Side-chain replacements in a nanobody directed at a head-tail connector protein

The target is the head-tail connector protein from Latilactobacillus.

Target sequence: MADERIAEILETVKMNLRIDWKDDDGLIKHKIKRSFKYFETITGATLDFDDDSAELELLLERVRYDWNNALDDFEVNFKREIFALIMTKAVEAEPNGED

Starting nanobody, numbered sequentially along the chain: EVQLVESGGGLVQPGGSLRLSCTASGMTGRLRAMGWYRQAPGNQRELAATIFSGGTILYADSVKGRFTISRDKNTVYLQMNSLKPEDTAVYYCHLVTEDDNGDFTGYWGQGTQVTVSS

Computed backbone of the complex, before any changes:
Amino acid sequence: MADERIAEILETVKMNLRIDWKDDDGLIKHKIKRSFKYFETITGATLDFDDDSAELELLLERVRYDWNNALDDFEVNFKREIFALIMTKAVEAEPNGED
Amino acid sequence: EVQLVESGGGLVQPGGSLRLSCTASGMTGRLRAMGWYRQAPGNQRELAATIFSGGTILYADSVKGRFTISRDKNTVYLQMNSLKPEDTAVYYCHLVTEDDNGDFTGYWGQGTQVTVSS
């Protein structure tokens, strides 16, 4: 994920959390990066996190849960959305032995 | 090094049952999620079931009510009942770990064949 994109997501996160100070920018960026890795790992896919994408919306929610020390509740509350993401971002398959 | 050992696959008639197991060893972090994906010939690999360390469980709609996932420490089980020919696939164990820095790593088993046929 490019640093420019992380900075854009950071500003969206801060707006959503009503954070207007900069002292926590490093911490929030770390939480953003953790959530990028989380979603790519559980889906087994490379994700773009484009504007208006399902993965971006879920990332923003996960960062909000992380910020509020509520991460243990994220999977239970977004179970259906996580499932939908996994099914939409099917893992790349090489089962055919095309060689 | 992390290793996933899968067992329990095989050939079964429609309506039959199988129980898959997968044991993880050599982990250098905490287990975050563990479960099963499946892949039929010509298809993409898809989720069958996964269980998160906090107890949240996901099932594909196509297996709900017929498959039950459970976990005991580093071993995950998939009880597959009322098997149908469309359940025929290679089933892959999937492990997600998280280290103390919050870095996630995914691991895949080698796969076990499940064949449902007359």

Nothing here was measured experimentally; all structures and effects on binding are computational predictions.

1. Predicted affinity for the target after T56A is reduced. In the starting design, Thr56 of CDR2 rests against the target's Glu75 and Lys79, whereas the mutant cannot be placed reliably on the target. Alanine lacks both the hydroxyl and the methyl branch of threonine, and probably fills this site less well.

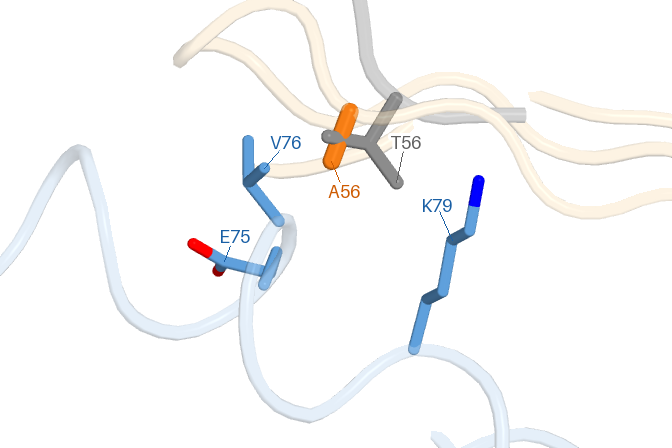
T56A beside target Glu75, Val76 and Lys79, with the old side chain in gray, the new one in orange and target residues in blue. Here and below, any dashes link polar atoms that lie close in one sampled model; some don't hold up in repeat predictions, and the text doesn't count them.

2. According to the structural model, L58W with G102W decreases binding. Leu58 in CDR2 lies against the target's Lys79 and Phe83, while Gly102 in CDR3 only grazes its Arg34. With two bulky rings added, the nanobody has no dependable position, and this mutant alone cannot show which is responsible.

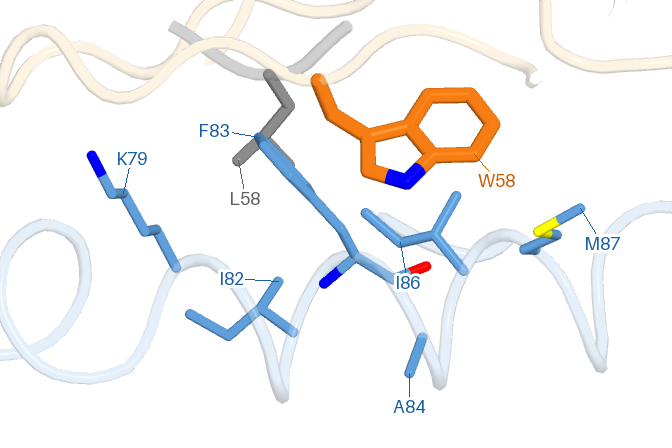
L58W with target Lys79, Ile82, Phe83 and Ile86.

3. What L58V is expected to do to binding is weaken it greatly. No convincing complex emerges. Valine is hydrophobic like leucine but shorter and branched nearer the backbone, so it may fail to reach the target's Phe83 and the aliphatic stem of Lys79.

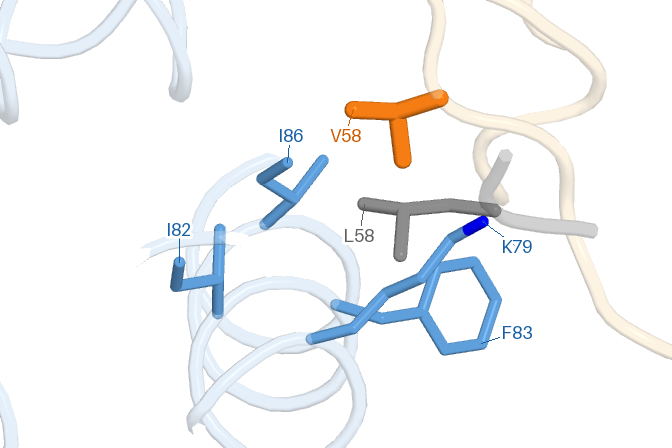
L58V with target Lys79, Ile82, Phe83 and Ile86.

4. Computed affinity after F52L and L58R is lower. The pair removes the CDR2 ring that lies against the target's Glu75 and introduces a positive charge where Leu58 meets its Lys79 and Phe83. Either could be unfavorable, but the mutant's placement is too uncertain to tell.

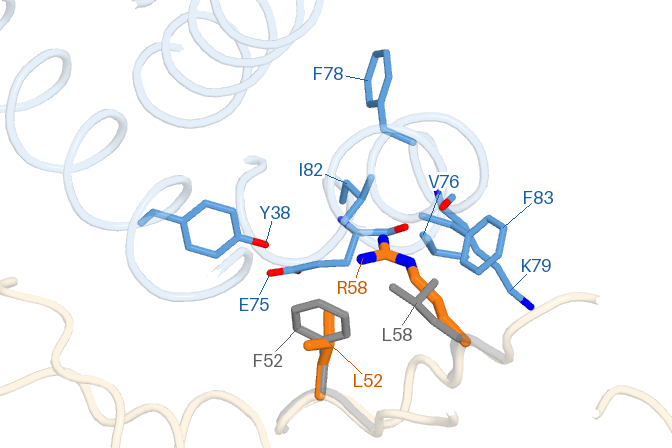
L58R and F52L laid onto the earlier design's pose, with target Glu75, Lys79 and Phe83.

5. In the model, L58W alone decreases binding. Again no reliable arrangement replaces the packing of leucine on the target's Lys79 and Phe83, which suggests that the rigid indole fits poorly. This replacement could therefore account for the loss in mutant 2, leaving the effect of G102W open.

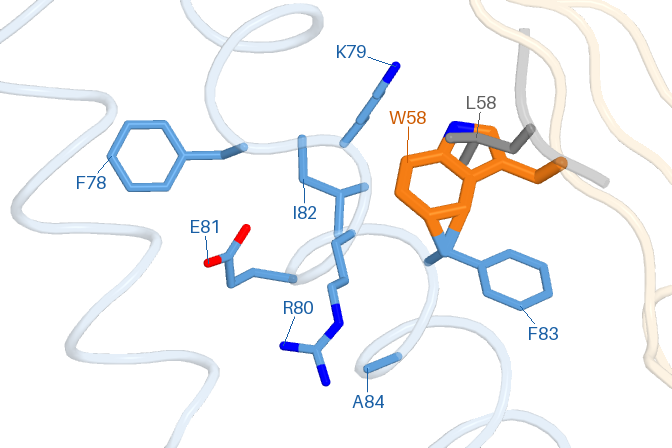
L58W with target Lys79, Ile82, Phe83 and their neighbors.

6. The predicted effect of H94V is to weaken binding. His94, at the base of CDR3, makes only marginal contact with the target's Thr41 and Ile42, yet the valine mutant has no well-defined position. So little contact does not explain the loss; the histidine may instead help support the loop.

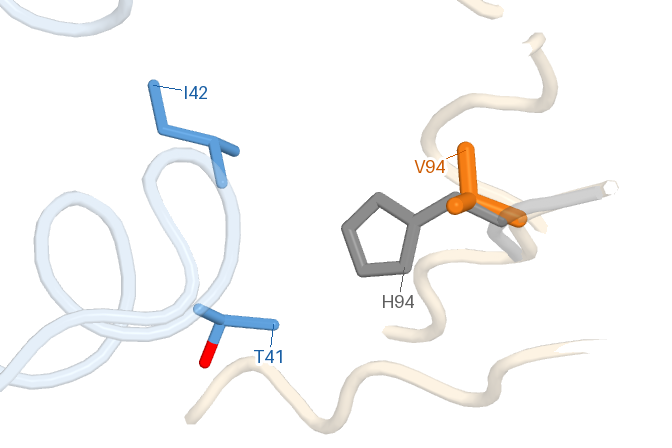
H94V laid onto the earlier design's pose, with target Thr41 and Ile42.

7. Predicted affinity after L58E is sharply reduced. Glutamate might in principle pair with the target's Lys79, but no trustworthy complex forms in the model. Leucine also covers the target's Phe83, and burying a carboxylate against that ring probably costs more than a salt bridge could return.

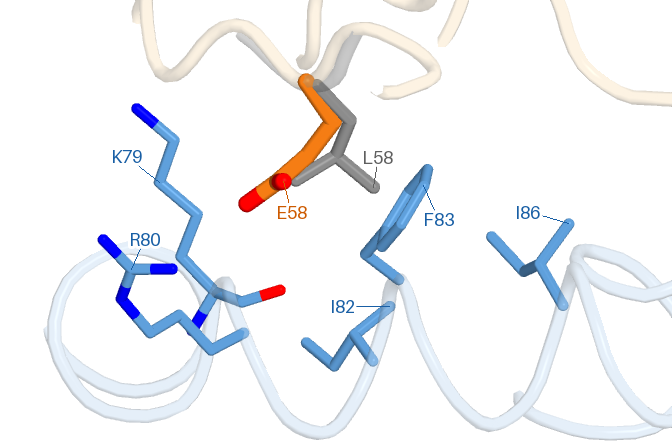
L58E laid onto the earlier design's pose, with target Lys79, Arg80 and Phe83.

8. According to the model, Y59W with G102W increases binding, and the pair is carried forward in the best design so far. Trp59 in CDR2 only brushes the target's Phe83, as tyrosine did. Trp102, however, lies against the target's His30 and Arg34, where glycine offered almost nothing, and an indole is well suited to imidazole and guanidinium neighbors. Elsewhere, nanobody Glu46 meets target Met87, and Phe104 hydrogen-bonds through its backbone to target Thr41. Nanobody Tyr37 and Arg45 leave target Val91, and Ile57 loses its backbone hydrogen bond to target Lys79. The new Trp102 packing is a plausible source of the gain, although the two replacements are not separated.

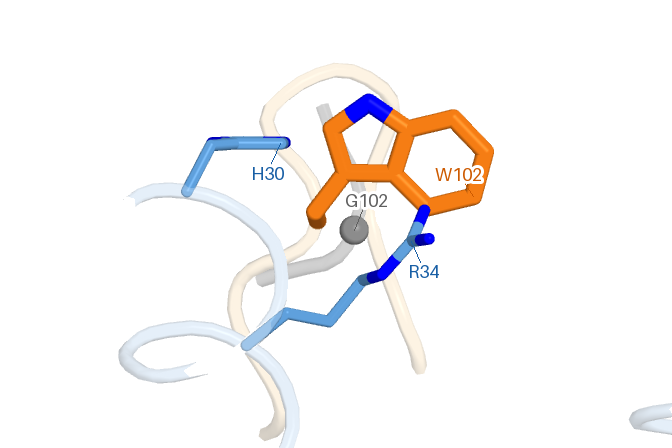
G102W with target His30 and Arg34.

9. What L58Y and W102P are predicted to do to binding is weaken it severely. Tyrosine puts a ring where leucine meets the target's Lys79 and Phe83, while proline removes the indole from its His30 and Arg34 and constrains CDR3. With both sites altered, no reliable complex remains, and the loss cannot be apportioned.

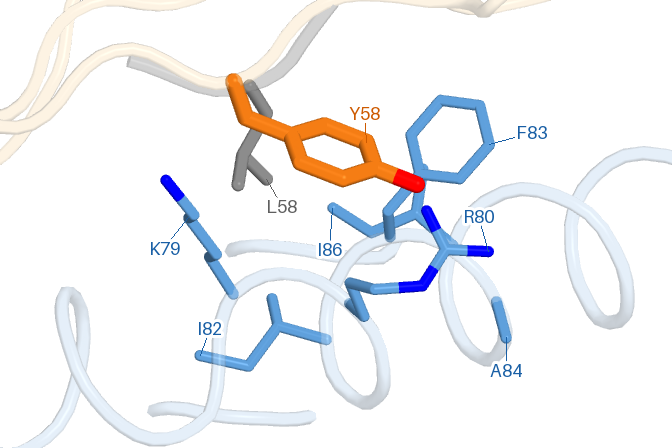
L58Y laid onto the earlier design's pose, with target Lys79, Ile82 and Phe83.

10. Computed affinity after R32V is greatly improved, and this mutant becomes the best design so far. Arg32 in CDR1 has no consistent partner in the preceding design, and in the starting one it lies near the like-charged Arg62 of the target. Valine instead packs against the target's Tyr38. Nanobody Trp102 now also reaches target Lys31 and Trp108 meets target Glu98, although Phe104 gives up its backbone hydrogen bond to target Thr41. The gain probably comes from exchanging an unpartnered charge near a basic surface for a compact hydrophobic contact.

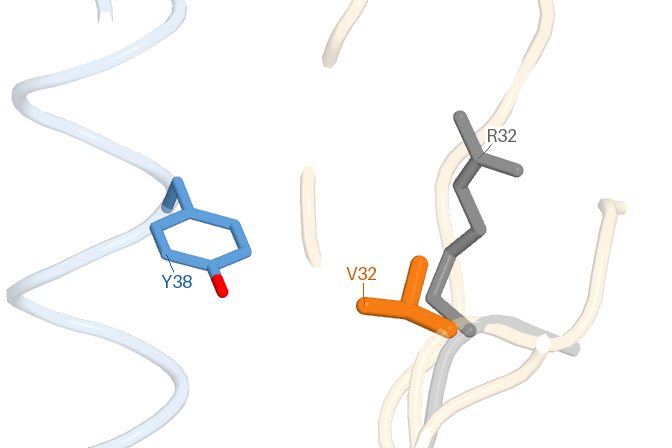
R32V with target Tyr38.

11. The model indicates that L58M decreases binding. Methionine keeps leucine's contacts with the target's Lys79 and Phe83 and adds Ile82. Nanobody Ile57 regains its backbone hydrogen bond to target Lys79, while Trp108 leaves target Glu98. These contacts do not readily explain the decline, though the more flexible methionine may be costlier to hold in place. Leucine is retained.

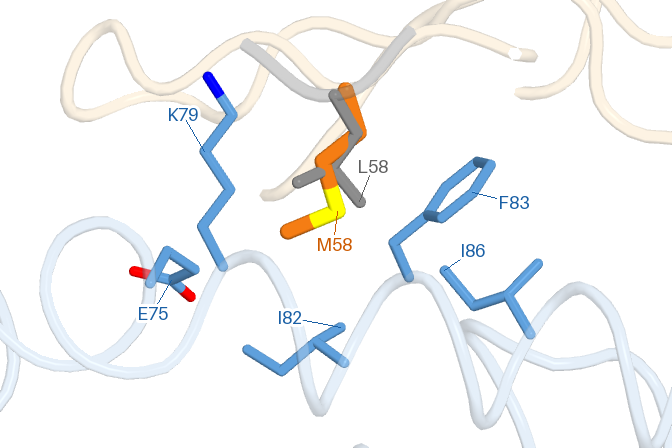
L58M with target Lys79, Ile82 and Phe83.

12. The expected effect of F52R with D103L is to weaken binding greatly. Phe52 rests on the target's Glu75, and Asp103 in CDR3 lies at the edge of its Lys37. Arginine might seem a natural partner for the glutamate, but the mutant's position is unresolved. Losing either the aromatic packing or an acid near the lysine could contribute.

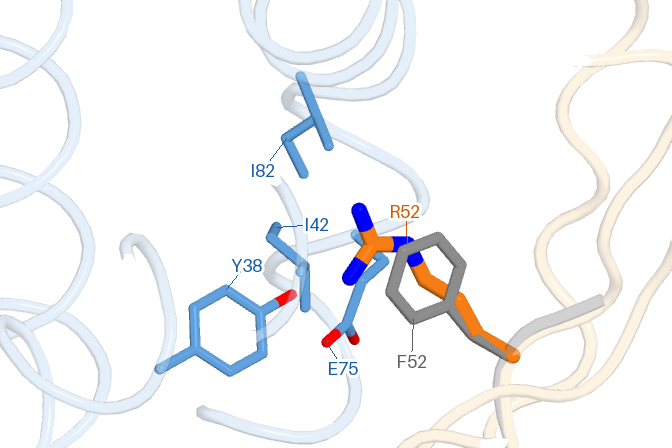
F52R laid onto the earlier design's pose, with target Tyr38, Ile42, Glu75 and Ile82.

13. Predicted affinity after F104N is much reduced. Phe104 in CDR3 spreads across the target's Arg34, Lys37, Tyr38 and Thr41. Asparagine still touches Tyr38 and Thr41 and hydrogen-bonds to the Tyr38 backbone, but no longer packs on the basic residues. Nanobody Trp102 also loses target Lys31, and Trp108 loses target Glu98. A small polar group apparently cannot replace the broad ring here, even with an added hydrogen bond.

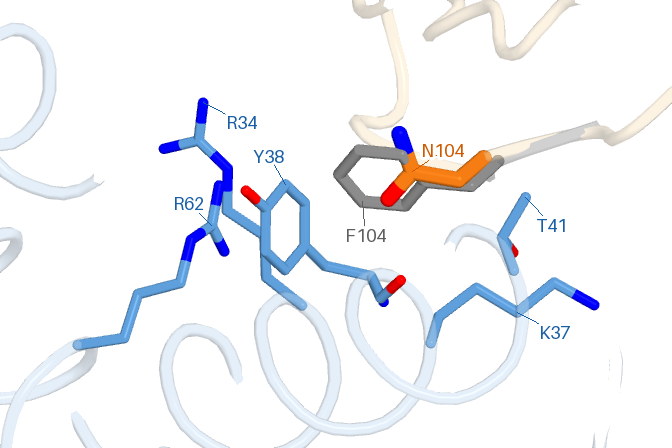
F104N with target Arg34, Lys37, Tyr38 and Thr41.

14. According to the model, F52Y with F104Q decreases binding substantially. The first adds a hydroxyl to the ring beside the target's Glu75, and the second replaces the ring spanning its Arg34, Lys37, Tyr38 and Thr41 with an amide. No dependable complex results. The loss echoes F104N, but a contribution from Tyr52 cannot be excluded.

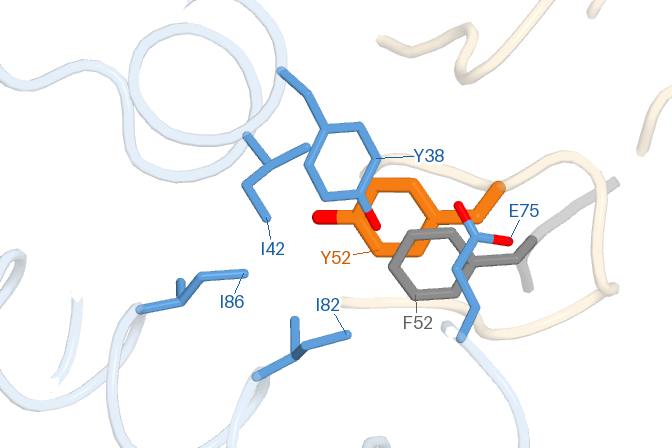
F52Y with target Tyr38, Ile42, Glu75 and Ile82.

15. What V32K and L58Y do to computed binding is weaken it greatly. Lysine restores a positive charge where valine meets the target's Tyr38, and tyrosine again displaces leucine from its Lys79 and Phe83. The nanobody cannot be positioned with any certainty. Both replacements run against the preferences seen earlier, so either or both may be responsible.

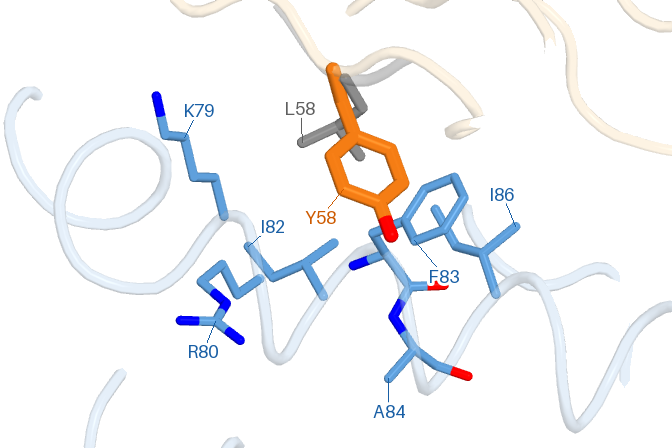
L58Y laid onto the earlier design's pose, with target Lys79, Phe83 and Ile86.

16. Modelled affinity after D103Y is reduced. Aspartate only just reaches the target's Lys37, and tyrosine finds no lasting partner at all; nanobody Trp108 also parts from target Glu98. Even with little direct contact, a negative charge may be useful beside this basic stretch of the target.

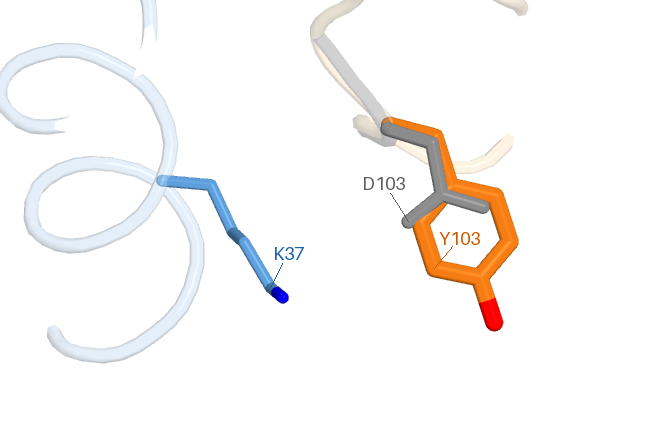
D103Y with target Lys37.

17. The structural model has G106L increasing binding, and the replacement is kept in the best design so far. Gly106 in CDR3 grazes the target's Thr41, and leucine does little more, brushing Thr41 and Gly44. Nanobody Trp102 gains a backbone hydrogen bond to target Lys37, while Tyr37, Gln44 and Trp108 lose their packing on target Ile86, Val91 and Glu98, respectively. Leucine's own contacts seem too slight to explain the gain. Replacing a flexible glycine may instead steady CDR3 against the target.

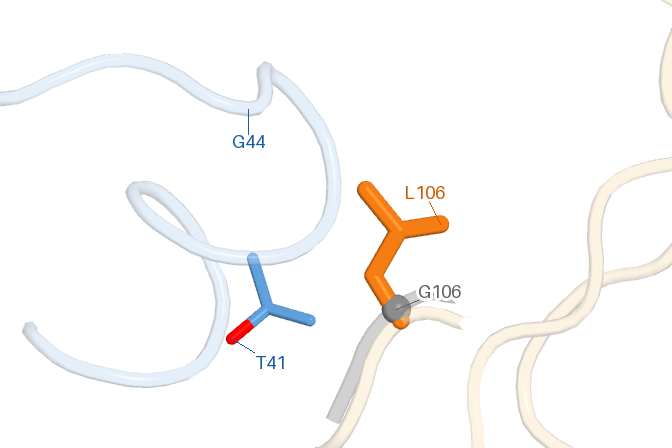
G106L with target Thr41 and Gly44.

18. The predicted effect of T56M with E98Q is to weaken binding severely. Nanobody Thr56 now sits against the target's Glu75, Val76 and Lys79 and hydrogen-bonds to the Val76 backbone, while the nanobody's own Glu98, in CDR3, forms a salt bridge with target Arg34. Methionine lacks the hydroxyl and glutamine lacks the charge. The mutant has no reliable placement, and their separate costs are unknown.

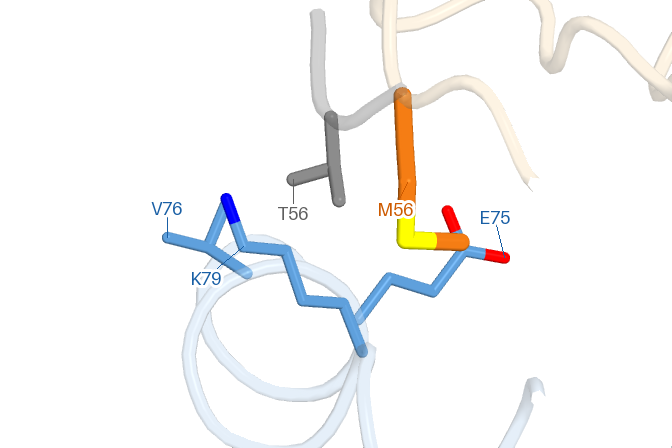
T56M with target Glu75, Val76 and Lys79.

19. Predicted affinity after T56V and W102G is greatly reduced. Valine keeps the shape of threonine but not the hydroxyl that can bond to the target's Val76 backbone. Glycine removes the indole from the target's His30, Lys31 and Arg34, and may loosen the backbone that bonds to its Lys37. No convincing complex is obtained, which is consistent with a role for both residues but isolates neither.

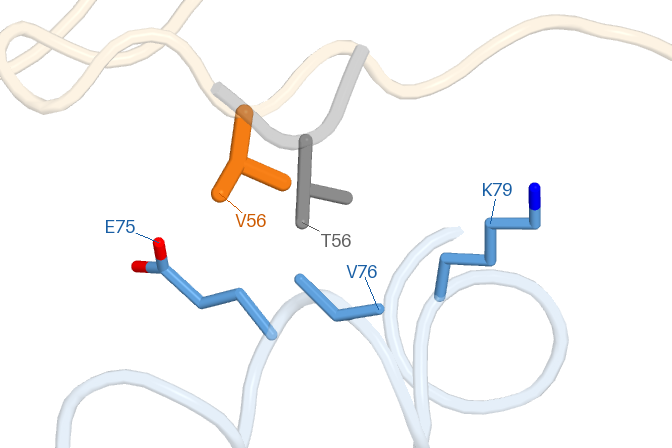
T56V with target Glu75, Val76 and Lys79.

The best design overall is mutant 17, which carries R32V, Y59W, G102W and G106L. Its interface is modelled with confidence, and it is predicted to bind far better than the starting nanobody.

Final sequence: EVQLVESGGGLVQPGGSLRLSCTASGMTGRLVAMGWYRQAPGNQRELAATIFSGGTILWADSVKGRFTISRDKNTVYLQMNSLKPEDTAVYYCHLVTEDDNWDFTLYWGQGTQVTVSS

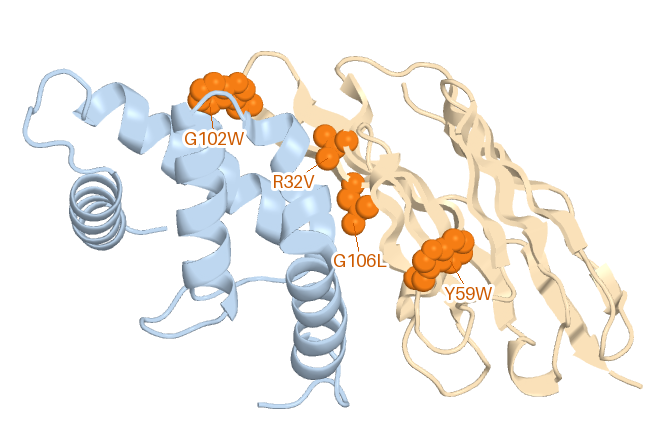
The whole final complex, with the target in pale blue, the nanobody in pale orange and side chains that differ from the start as orange spheres.

The predictions favor a binder that covers two helical patches of this target. The first, running from His30 to Thr41, is rich in basic residues and appears to suit broad aromatic side chains accompanied by acids. Nanobody Phe104 and Trp102 supply the rings, while Glu98 and Asp103 form salt bridges with target Arg34 and Lys37 in the final model. Compact hydrophobic residues complete the patch, with nanobody Val32 on target Tyr38 and Val96 on target Thr41. Leucine is favored over glycine at nanobody position 106, perhaps for the shape of the loop.

The second patch, from target Glu75 to Ile86, appears to call for a close fit. The predictions favor threonine at nanobody position 56, where it can hydrogen-bond to the target's Val76 backbone, and leucine at 58, against target Lys79 and Phe83. Nanobody Phe52 rests on target Glu75, although it is never replaced alone, and framework Leu47 covers target Phe83 and Ile86.

The predictions argue against a positive charge at nanobody position 32, a polar amide at 104, and the loss of His94 or Asp103. They also argue against departing from leucine at 58, where every shorter, longer, aromatic or charged alternative tried belongs to a mutant with weaker computed binding.